The target is a DUF2795 domain-containing protein from Aquifex aeolicus.

Target sequence: MGTMPRRALGWTAEVLKRLHGINYPITKDTLREKLAGMSIRGVPVERVIDEIEVDKFDTPRDVLHYIAEAVHKLEERGEIPTETRKGIRWAAEVLKRIHGEHFPMDKQKLKEKLAGLYWRGVPIEKVIDAMEVEQVESPADLLHQLSIAIKKLEEQGEVA

Starting minibinder sequence: NEEEEEESSEEMPEFIMNEALLFVKTLEKLIGPELTPEEMRMIKERMFQVARELMKDPKITRQEAANRMVSVMIEVLMEILEFDFLQ

Modelled complex:
């Protein structure tokens, strides 16, 4: 891991690296074994895995989704430090998830591709549901529509 | 639907420039508070640089152009995160 991580964004890239080539589905125990020794913002990954409420993961996307959900819950409880550049990381993850995808994309496909992301404690699914369009025409349009939906939720008091 | 995607009568250079402009404008709105003026300047420069390069490719498709702009933006955001981590 000490190389130039231009395409790695913290724990996500390390998880995918450690799970490369593994046969799914995998169990929580296999996940603990493969991620042993990892930390997320200084918290041992084992503690994060203990927060996950499922025992089986069907895809790498499932693993990332449930780890992200657990990190978020720990963060809300003050058991893991807040990330300082959350918005930048979030935007990078959105773009990474849809890189190479065909447009237009509808809300259902967006929910599948963006599963596990949160904006200030709000699951991405709720942001997508708040979009006033049923599909996005390009990657820039996606970010645009997400920003509009986020602002709408903020005005409704549903985002901190 | 897909037939309506061309109702704006956008030619490829116009699509590329409009996509780049929307990227920059939206990123500034969404994550601008986390960016320094220099970082925002870097995002703009890299996005418009790739847009100009893409407009020179007579065979490029909308999907290929959009994918390249996404790839460049991922790189820029990752560079910003990496630099912040080191400081």
């Amino acid at each position: 891991m000490g190389t130039m991580p231009r395409r790695a964004l913290g724990w996500t890239a390390e998880v995918l690296k450690r799970l490369h080539g593994i046969n799914y589905p995998i169990t929580k125990d296999t996940l603990r074994e493969k991620l042993a020794g990892m930390s997320i913002r200084g918290v041992p990954v084992e503690r994060v895995i203990d927060e996950i409420e499922v025992d089986k993961f069907d895809t790498p996307r499932d693993v990332l989704h449930y780890i992200a959900e657990a990190v978020h819950k720990l963060e809300e409880r003050g058991e893991i430090p807040t990330e300082t550049r959350k918005g930048i990381r979030w935007a990078a993850e959105v773009l990474k998830r849809i890189h190479g995808e065909h447009f237009p994309m509808d809300k259902q496909k967006l929910k599948e591709k963006l599963a596990g992301l949160y904006w200030r404690g709000v699951p991405i699914e709720k942001v997508i549901d708040a979009m006033e369009v049923e599909q996005v025409e390009s990657p820039a349009d996606l970010l645009h529509q997400l920003s509009i939906a986020i602002k709408k939720l903020e005005e409704q008091g549903e985002v901190a | 639907n897909e037939e309506e995607e061309e109702e704006s009568s956008e030619e490829m250079p116009e699509f590329i420039m409009n996509e780049a402009l929307l990227f920059v404008k939206t990123l500034e709105k969404l994550i601008g508070p986390e960016l320094t003026p220099e970082e925002m300047r870097m995002i703009k420069e890299r996005m418009f640089q790739v847009a100009r390069e893409l407009m020179k490719d007579p065979k490029i498709t909308r999907q290929e152009a959009a994918n390249r702009m996404v790839s460049v933006m991922i790189e820029v955001l990752m560079e910003i995160l990496e630099f912040d981590f080191l400081q």

Every structure and binding outcome here is computed, and none has been measured.

With lysine in place of Glu19, arginine in place of Glu39 and phenylalanine in place of Leu81, the binder is predicted to bind far more loosely than the starting design, which remains the template. In that template, Glu19 hydrogen-bonds to target Ser138 and the Ala140 backbone, Glu39 forms a salt bridge with target Arg85, and Leu81 packs against target Ile88 and Arg89. Arginine facing Arg85 could turn attraction into repulsion, but the variant has no reliable pose in which to check this.

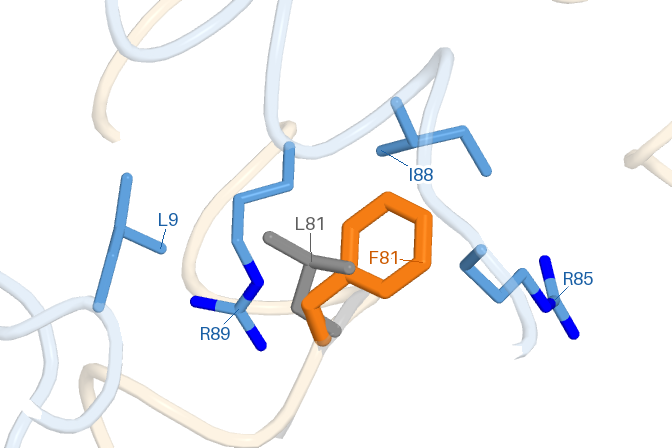
Phenylalanine in place of Leu81, laid onto the template's pose near target Arg85, Ile88 and Arg89, with the old side chain gray, the new one orange and target residues blue. Dashes in these pictures mark polar contacts in a single prediction; the text follows the consensus of the predictions, so the two can differ.

Tyrosine in place of Glu19, with aspartate in place of Glu75, is predicted to be very unfavorable for binding. In the binder's first helix, Tyr19 keeps the hydrogen bond to the target's Ala140 backbone but only rests against Ser138. In the third helix, the shorter Asp75 loses the salt bridge to target Arg7. Binder Leu22 and Phe23 also lose some packing, so the bulky ring may be disturbing its neighbors. The template stays.

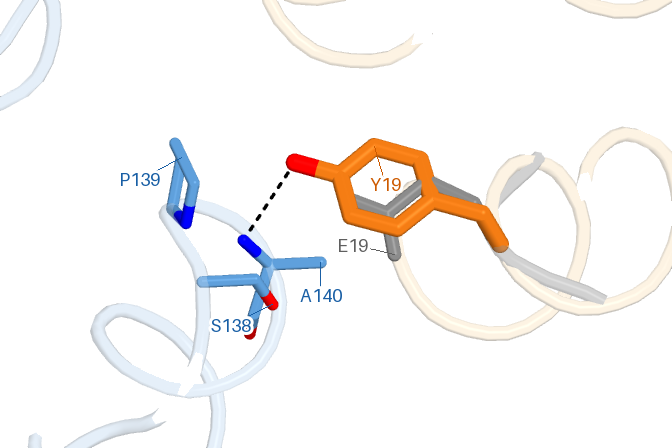
Tyrosine in place of Glu19, beside target Ser138, Pro139 and Ala140.

Predicted binding with aspartate in place of Asn1 and glutamine in place of Glu19 holds. Binder position 1 makes no lasting contact in either form. Gln19 gives up the contacts with target Ala140 but still hydrogen-bonds to Ser138, which suggests that a negative charge is unnecessary here. Neither substitution is carried forward.

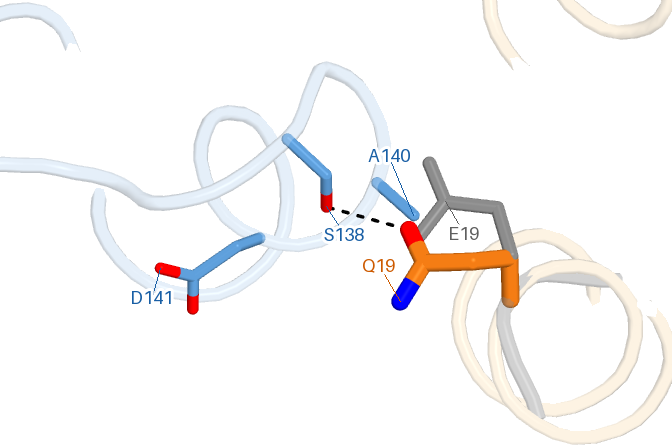
Glutamine in place of Glu19, near target Ser138, Ala140 and Asp141.

Alanine in place of both Leu22 and Ile74 leaves a much weaker predicted binder, and the template is unchanged. Leu22, in the first helix, covers target Ala140 and His144, while Ile74, in the third, lies against target Leu95, Lys96 and His99. The alanines only graze the target. Lost hydrophobic packing is the likely cost, though its division between the two sites is unknown.

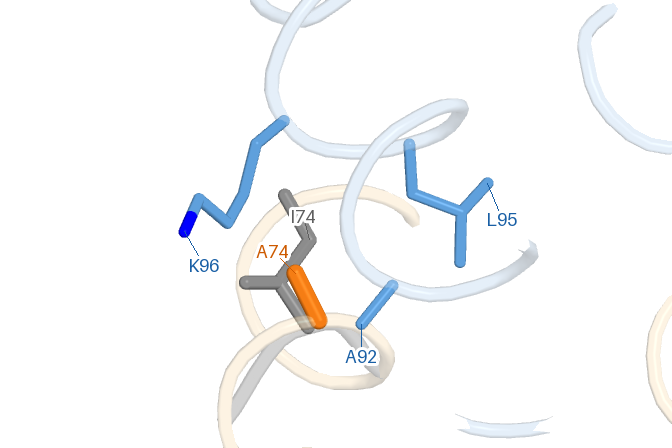
Alanine in place of Ile74, opposite target Ala92, Leu95 and Lys96.

Tryptophan in place of Leu22, with glutamate in place of Met78, appears in the model to impair binding. Trp22 keeps contact with target His144 but loses Ala140. Glu78, replacing a methionine that only brushes target Ala8, gains packing and a salt bridge with target Lys96. That gain does not save the design, perhaps because the large indole fits less well than leucine. The template is kept.

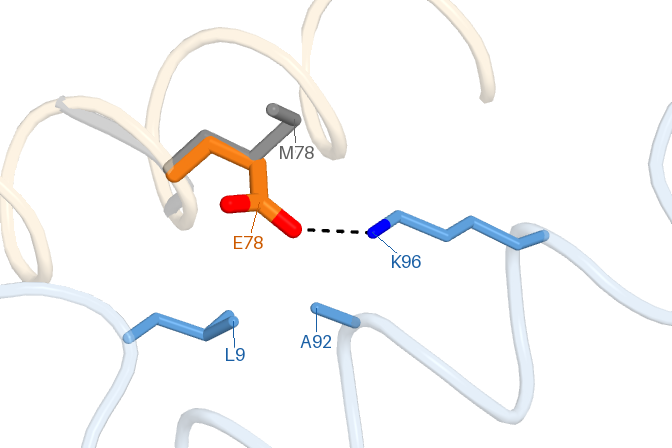
Glutamate in place of Met78, near target Leu9, Ala92 and Lys96.

If the binder takes glutamine in place of Asn1, asparagine in place of Leu35 and tryptophan in place of Leu81, binding is expected to weaken sharply. Position 1 stays clear of the target. Polar Asn35, in the loop after the first helix, nearly loses contact with target Ile88. Trp81 still packs against target Ile88 and Arg89, but binder Glu34 loses its packing and backbone hydrogen bond at Ile88. A looser fit around that residue is a plausible cause, and the template stands.

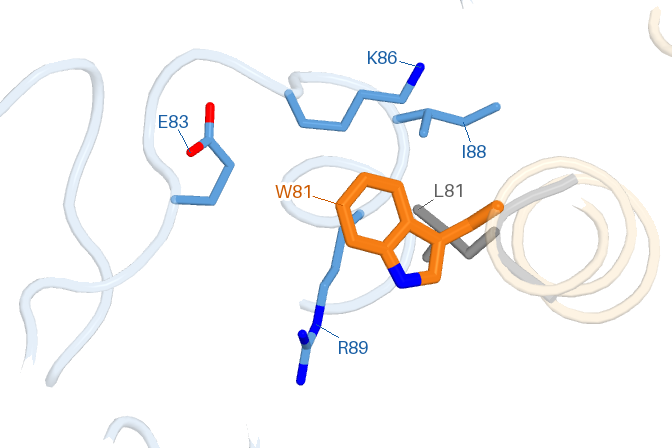
Tryptophan in place of Leu81, near target Lys86, Ile88 and Arg89.

With glutamine in place of Glu19, methionine in place of Phe23 and glycine in place of Ser71, the binder is predicted to bind more tightly. Gln19 hydrogen-bonds to target Ser138 and packs against Ala140. Met23 keeps phenylalanine's contacts with target Ala140 and Leu143 but gives up Leu95 and Pro139, while position 71 only skims target His99 before and after. Binder Ile31 gains target Trp119, and Leu30 loses target Trp90. Flexible methionine may let the helix settle differently, but the contacts do not clearly explain the gain. This design becomes the template, with all three substitutions.

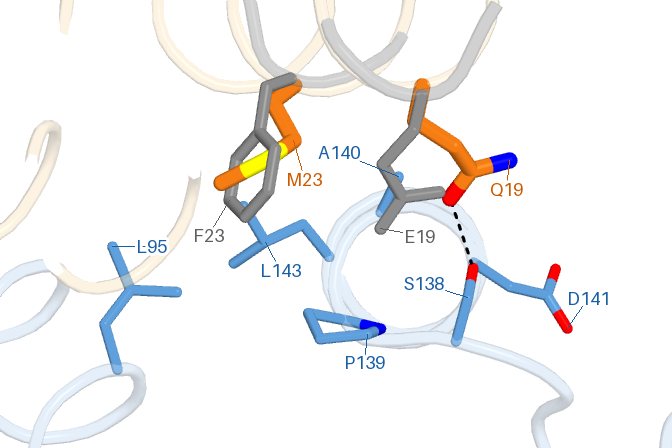
Methionine in place of Phe23 and glutamine in place of Glu19, near target Leu95, Ser138, Ala140 and Leu143.

Histidine in place of Gln19, threonine in place of Ala66 and glutamine in place of Asn67 are together predicted to be neutral for binding. The pose shifts, and His19 trades the hydrogen bond with target Ser138 for one to the Ala140 backbone, also packing against Pro139. The Ser138 bond therefore seems replaceable. In the third helix, Thr66 meets target Pro139 as alanine does, and the longer Gln67 extends its hydrogen bonding along the target loop to Glu101. The template does not change.

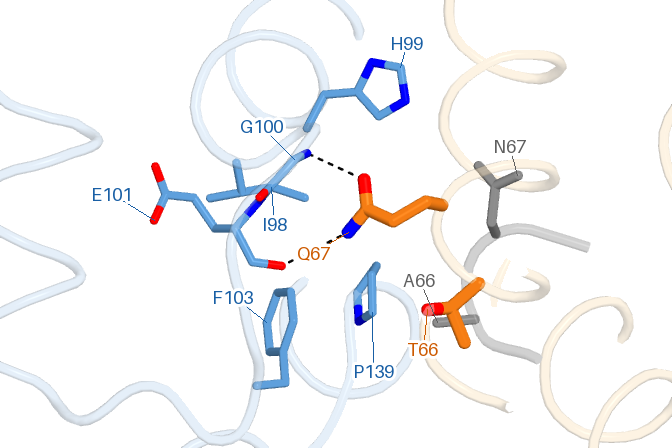
Glutamine in place of Asn67 and threonine in place of Ala66, near target His99, Gly100, Glu101 and Pro139.

Predicted binding with aspartate in place of Leu30 and alanine in place of Leu81 worsens greatly, so the template is retained. There, Leu30 packs against target Trp119 and Ser147, and Leu81 against target Ile88 and Arg89. The variant cannot be docked with confidence. Burying a carboxylate beside a tryptophan and shortening a packed leucine could each be costly.

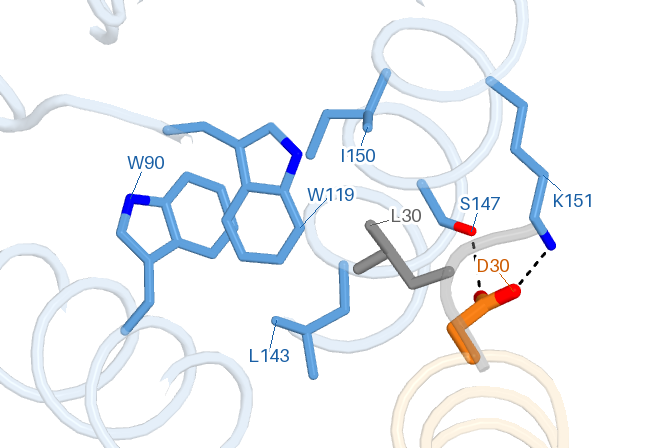
Aspartate in place of Leu30, near target Trp90, Trp119, Leu143 and Ser147.

Isoleucine in place of Glu34, with lysine in place of Glu82, leaves a far weaker predicted binder. At the end of the first helix, Glu34 hydrogen-bonds to the backbone of target Gly87 and Ile88. Ile34 packs in the same area but cannot make those bonds. They lie at the start of a target helix, where exposed backbone NH groups generally welcome a carboxylate, so their loss is a likely cause. Lys82 also loses glutamate's contact with target Met4. The template stays.

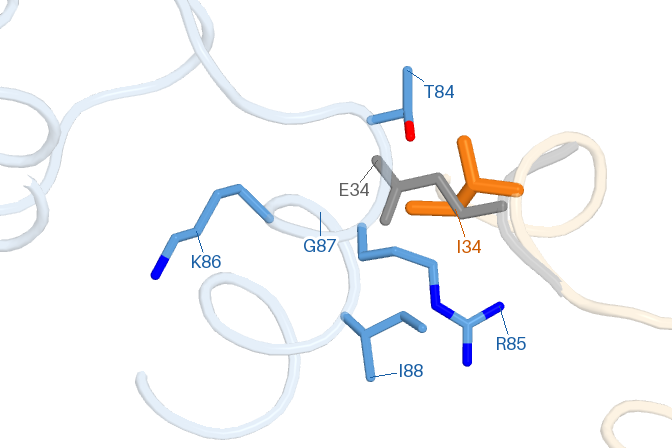
Isoleucine in place of Glu34, along target Arg85, Lys86, Gly87 and Ile88.

Serine in place of Thr26, with threonine in place of Asn67, appears in the model to improve binding. Ser26 keeps contact with target Leu143 and adds packing and a hydrogen bond to the backbone at His144. One helical turn away, binder Leu30 gains target Trp90 and Leu143, suggesting that removing threonine's methyl lets the first helix sit closer. Thr67 loses asparagine's side-chain hydrogen bonds to target His99 and Gly100, keeping only the bond from its own backbone to His99. Both substitutions enter the template.

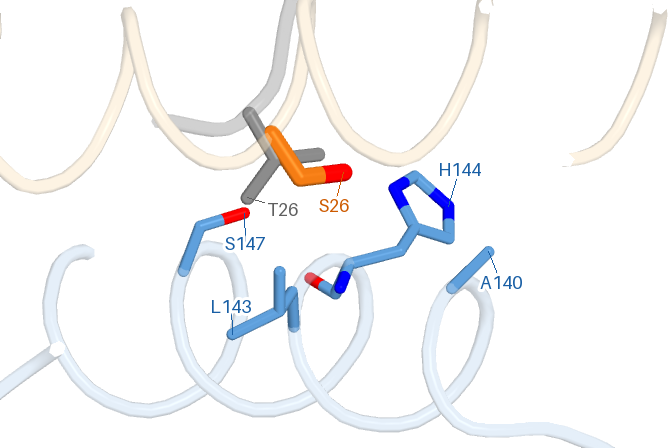
Serine in place of Thr26, near target Leu143, His144 and Ser147.

If alanine in place of Lys56 and asparagine in place of Gln63 are introduced, binding is expected to stay about the same. Position 56, in the second helix, has no persistent target contact. Gln63 hydrogen-bonds to the backbone of target Gly100 and Glu101 and packs against His102, whereas the shorter Asn63 hardly reaches this loop. These polar contacts seem to contribute little, perhaps because water can replace them. The template is unchanged.

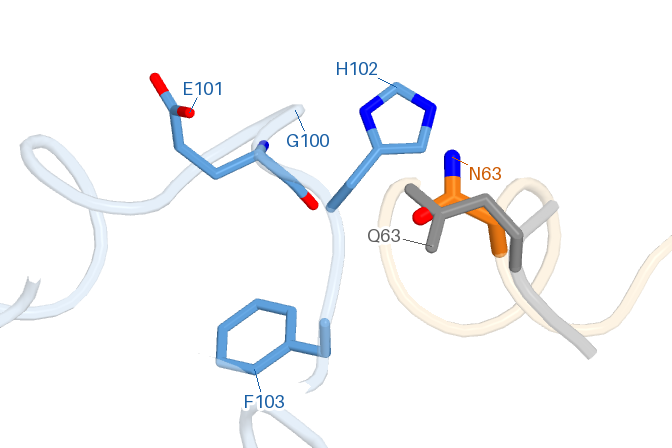
Asparagine in place of Gln63, beside target Gly100, Glu101, His102 and Phe103.

With glutamate in place of Arg52, asparagine in place of Gln63 and aspartate in place of Met78, the binder is predicted to bind much like the template, which is kept. Position 52 makes no stable target contact, and Asn63 again only brushes the target loop. Asp78 exchanges packing against target Lys96 for a salt bridge with it. An acid thus seems tolerable here, which casts more suspicion on Trp22 in the earlier design containing Glu78.

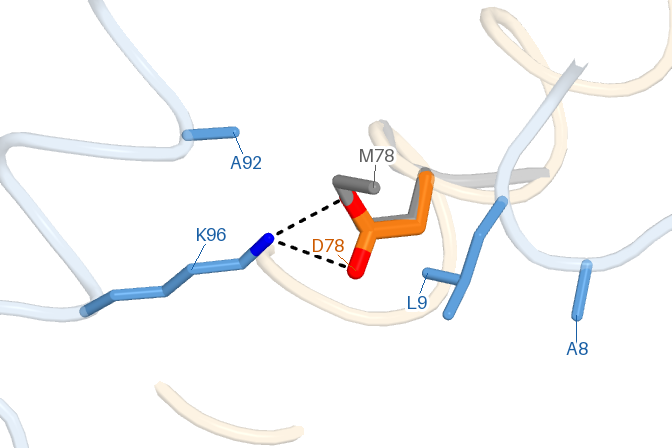
Aspartate in place of Met78, near target Ala8, Ala92 and Lys96.

Leucine in place of Phe85, with phenylalanine in place of Leu86, is predicted to be neutral for binding. Near the binder's C-terminus, Phe85 packs against target Arg7 and Leu86 grazes it. Neither replacement holds a contact, so this edge of the interface appears dispensable. The template stands.

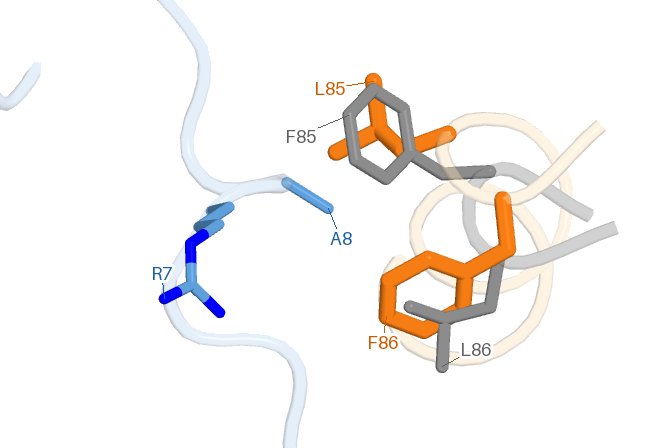
Leucine in place of Phe85 and phenylalanine in place of Leu86, near target Arg7 and Ala8.

Predicted binding with lysine in place of Glu2, arginine in place of Glu3 and asparagine in place of Thr67 holds. At the binder's N-terminus, Lys2 makes no lasting contact and Arg3 only just reaches target Glu137. Asn67 restores the hydrogen bonds to target His99 and Gly100 without evident benefit. This points to Ser26 as the likelier source of the earlier gain, though it is never tested alone. The template keeps Thr67.

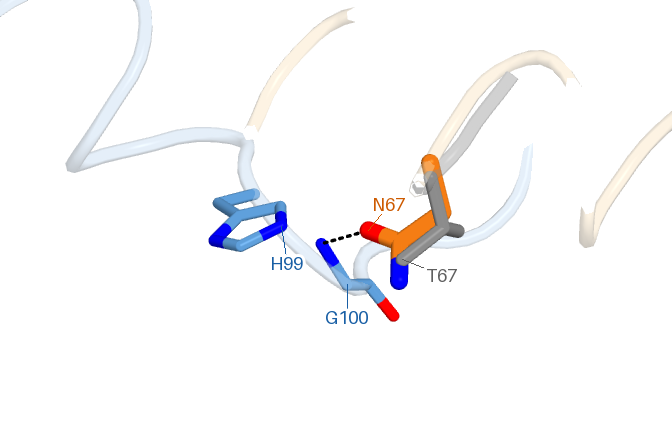
Asparagine in place of Thr67, beside target His99 and Gly100.

Arginine in place of Glu3, with asparagine in place of Gln63, leaves an equally good predicted binder, and neither is adopted. The pose shifts, Arg3 forms no stable contact, and Asn63 skims target His102 and Phe103. Glutamine's hydrogen bonds to that loop again seem optional.

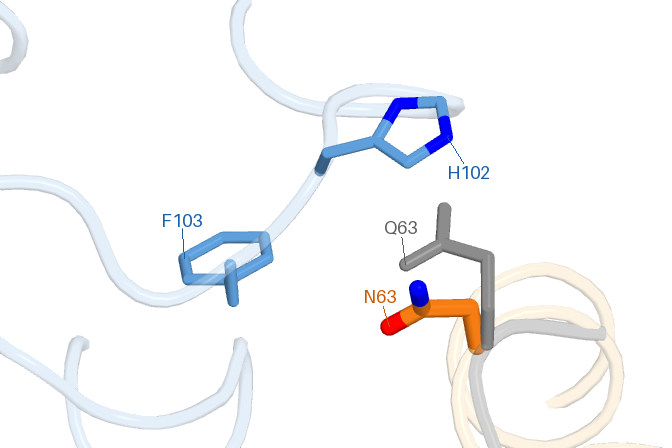
Asparagine in place of Gln63, near target His102 and Phe103.

Arginine in place of Pro13, with glycine in place of Ala66, appears in the model to have no effect on binding. Position 13, in the first helix, does not engage the target. Gly66 loses most of alanine's contact with target Pro139, which seems to matter little, possibly because binder Val70 also covers that proline in the template. Neither substitution is kept.

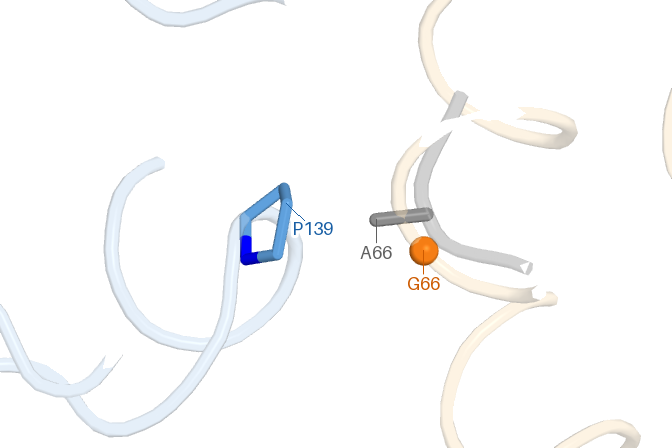
Glycine in place of Ala66, opposite target Pro139.

The best design overall carries Gln19, Met23, Ser26, Thr67 and Gly71. It is predicted to bind better than the starting design, with a confidently modelled interface.

Its sequence is: NEEEEEESSEEMPEFIMNQALLMVKSLEKLIGPELTPEEMRMIKERMFQVARELMKDPKITRQEAATRMVGVMIEVLMEILEFDFLQ

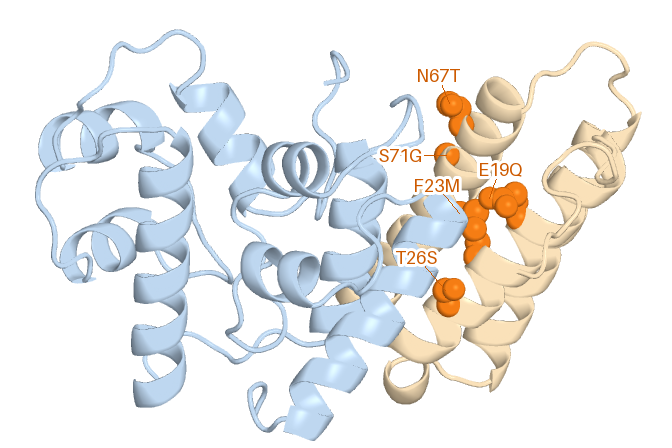
The whole final complex, with the target pale blue, the binder pale orange and side chains that differ from the start as orange spheres.

The predictions favor a binder that lays two helices, largely through aliphatic side chains, across the target helices bearing Ile88 and Leu143. On the first binder helix, they favor leucine at 22 against target Ala140 and His144, methionine at 23 against Leu143, a small serine at 26 beside His144, and leucine at 30 against Trp90 and Leu143. Position 19 suits a hydrogen-bonding side chain such as glutamine near target Ser138. On the third helix, Ile74 covers target Leu95 and Lys96, supported by the untested Val70, Met73 and Leu77. Around target Ile88, the favored arrangement is leucine at binder positions 35 and 81, Glu34 bonding to the target backbone, and Glu39 paired with target Arg85.

Because substitutions always come in groups, the warnings apply to combinations. Predicted binding falls in designs that shrink Leu22 and Ile74, make position 30 or 35 polar, replace Leu81, remove the acid at 34 or 39, or put tryptophan at 22 or tyrosine or lysine at 19. The binder's termini and positions 63, 66, 67 and 78 look more forgiving, and extra polar contacts at 67 or 78 bring no predicted gain in these designs.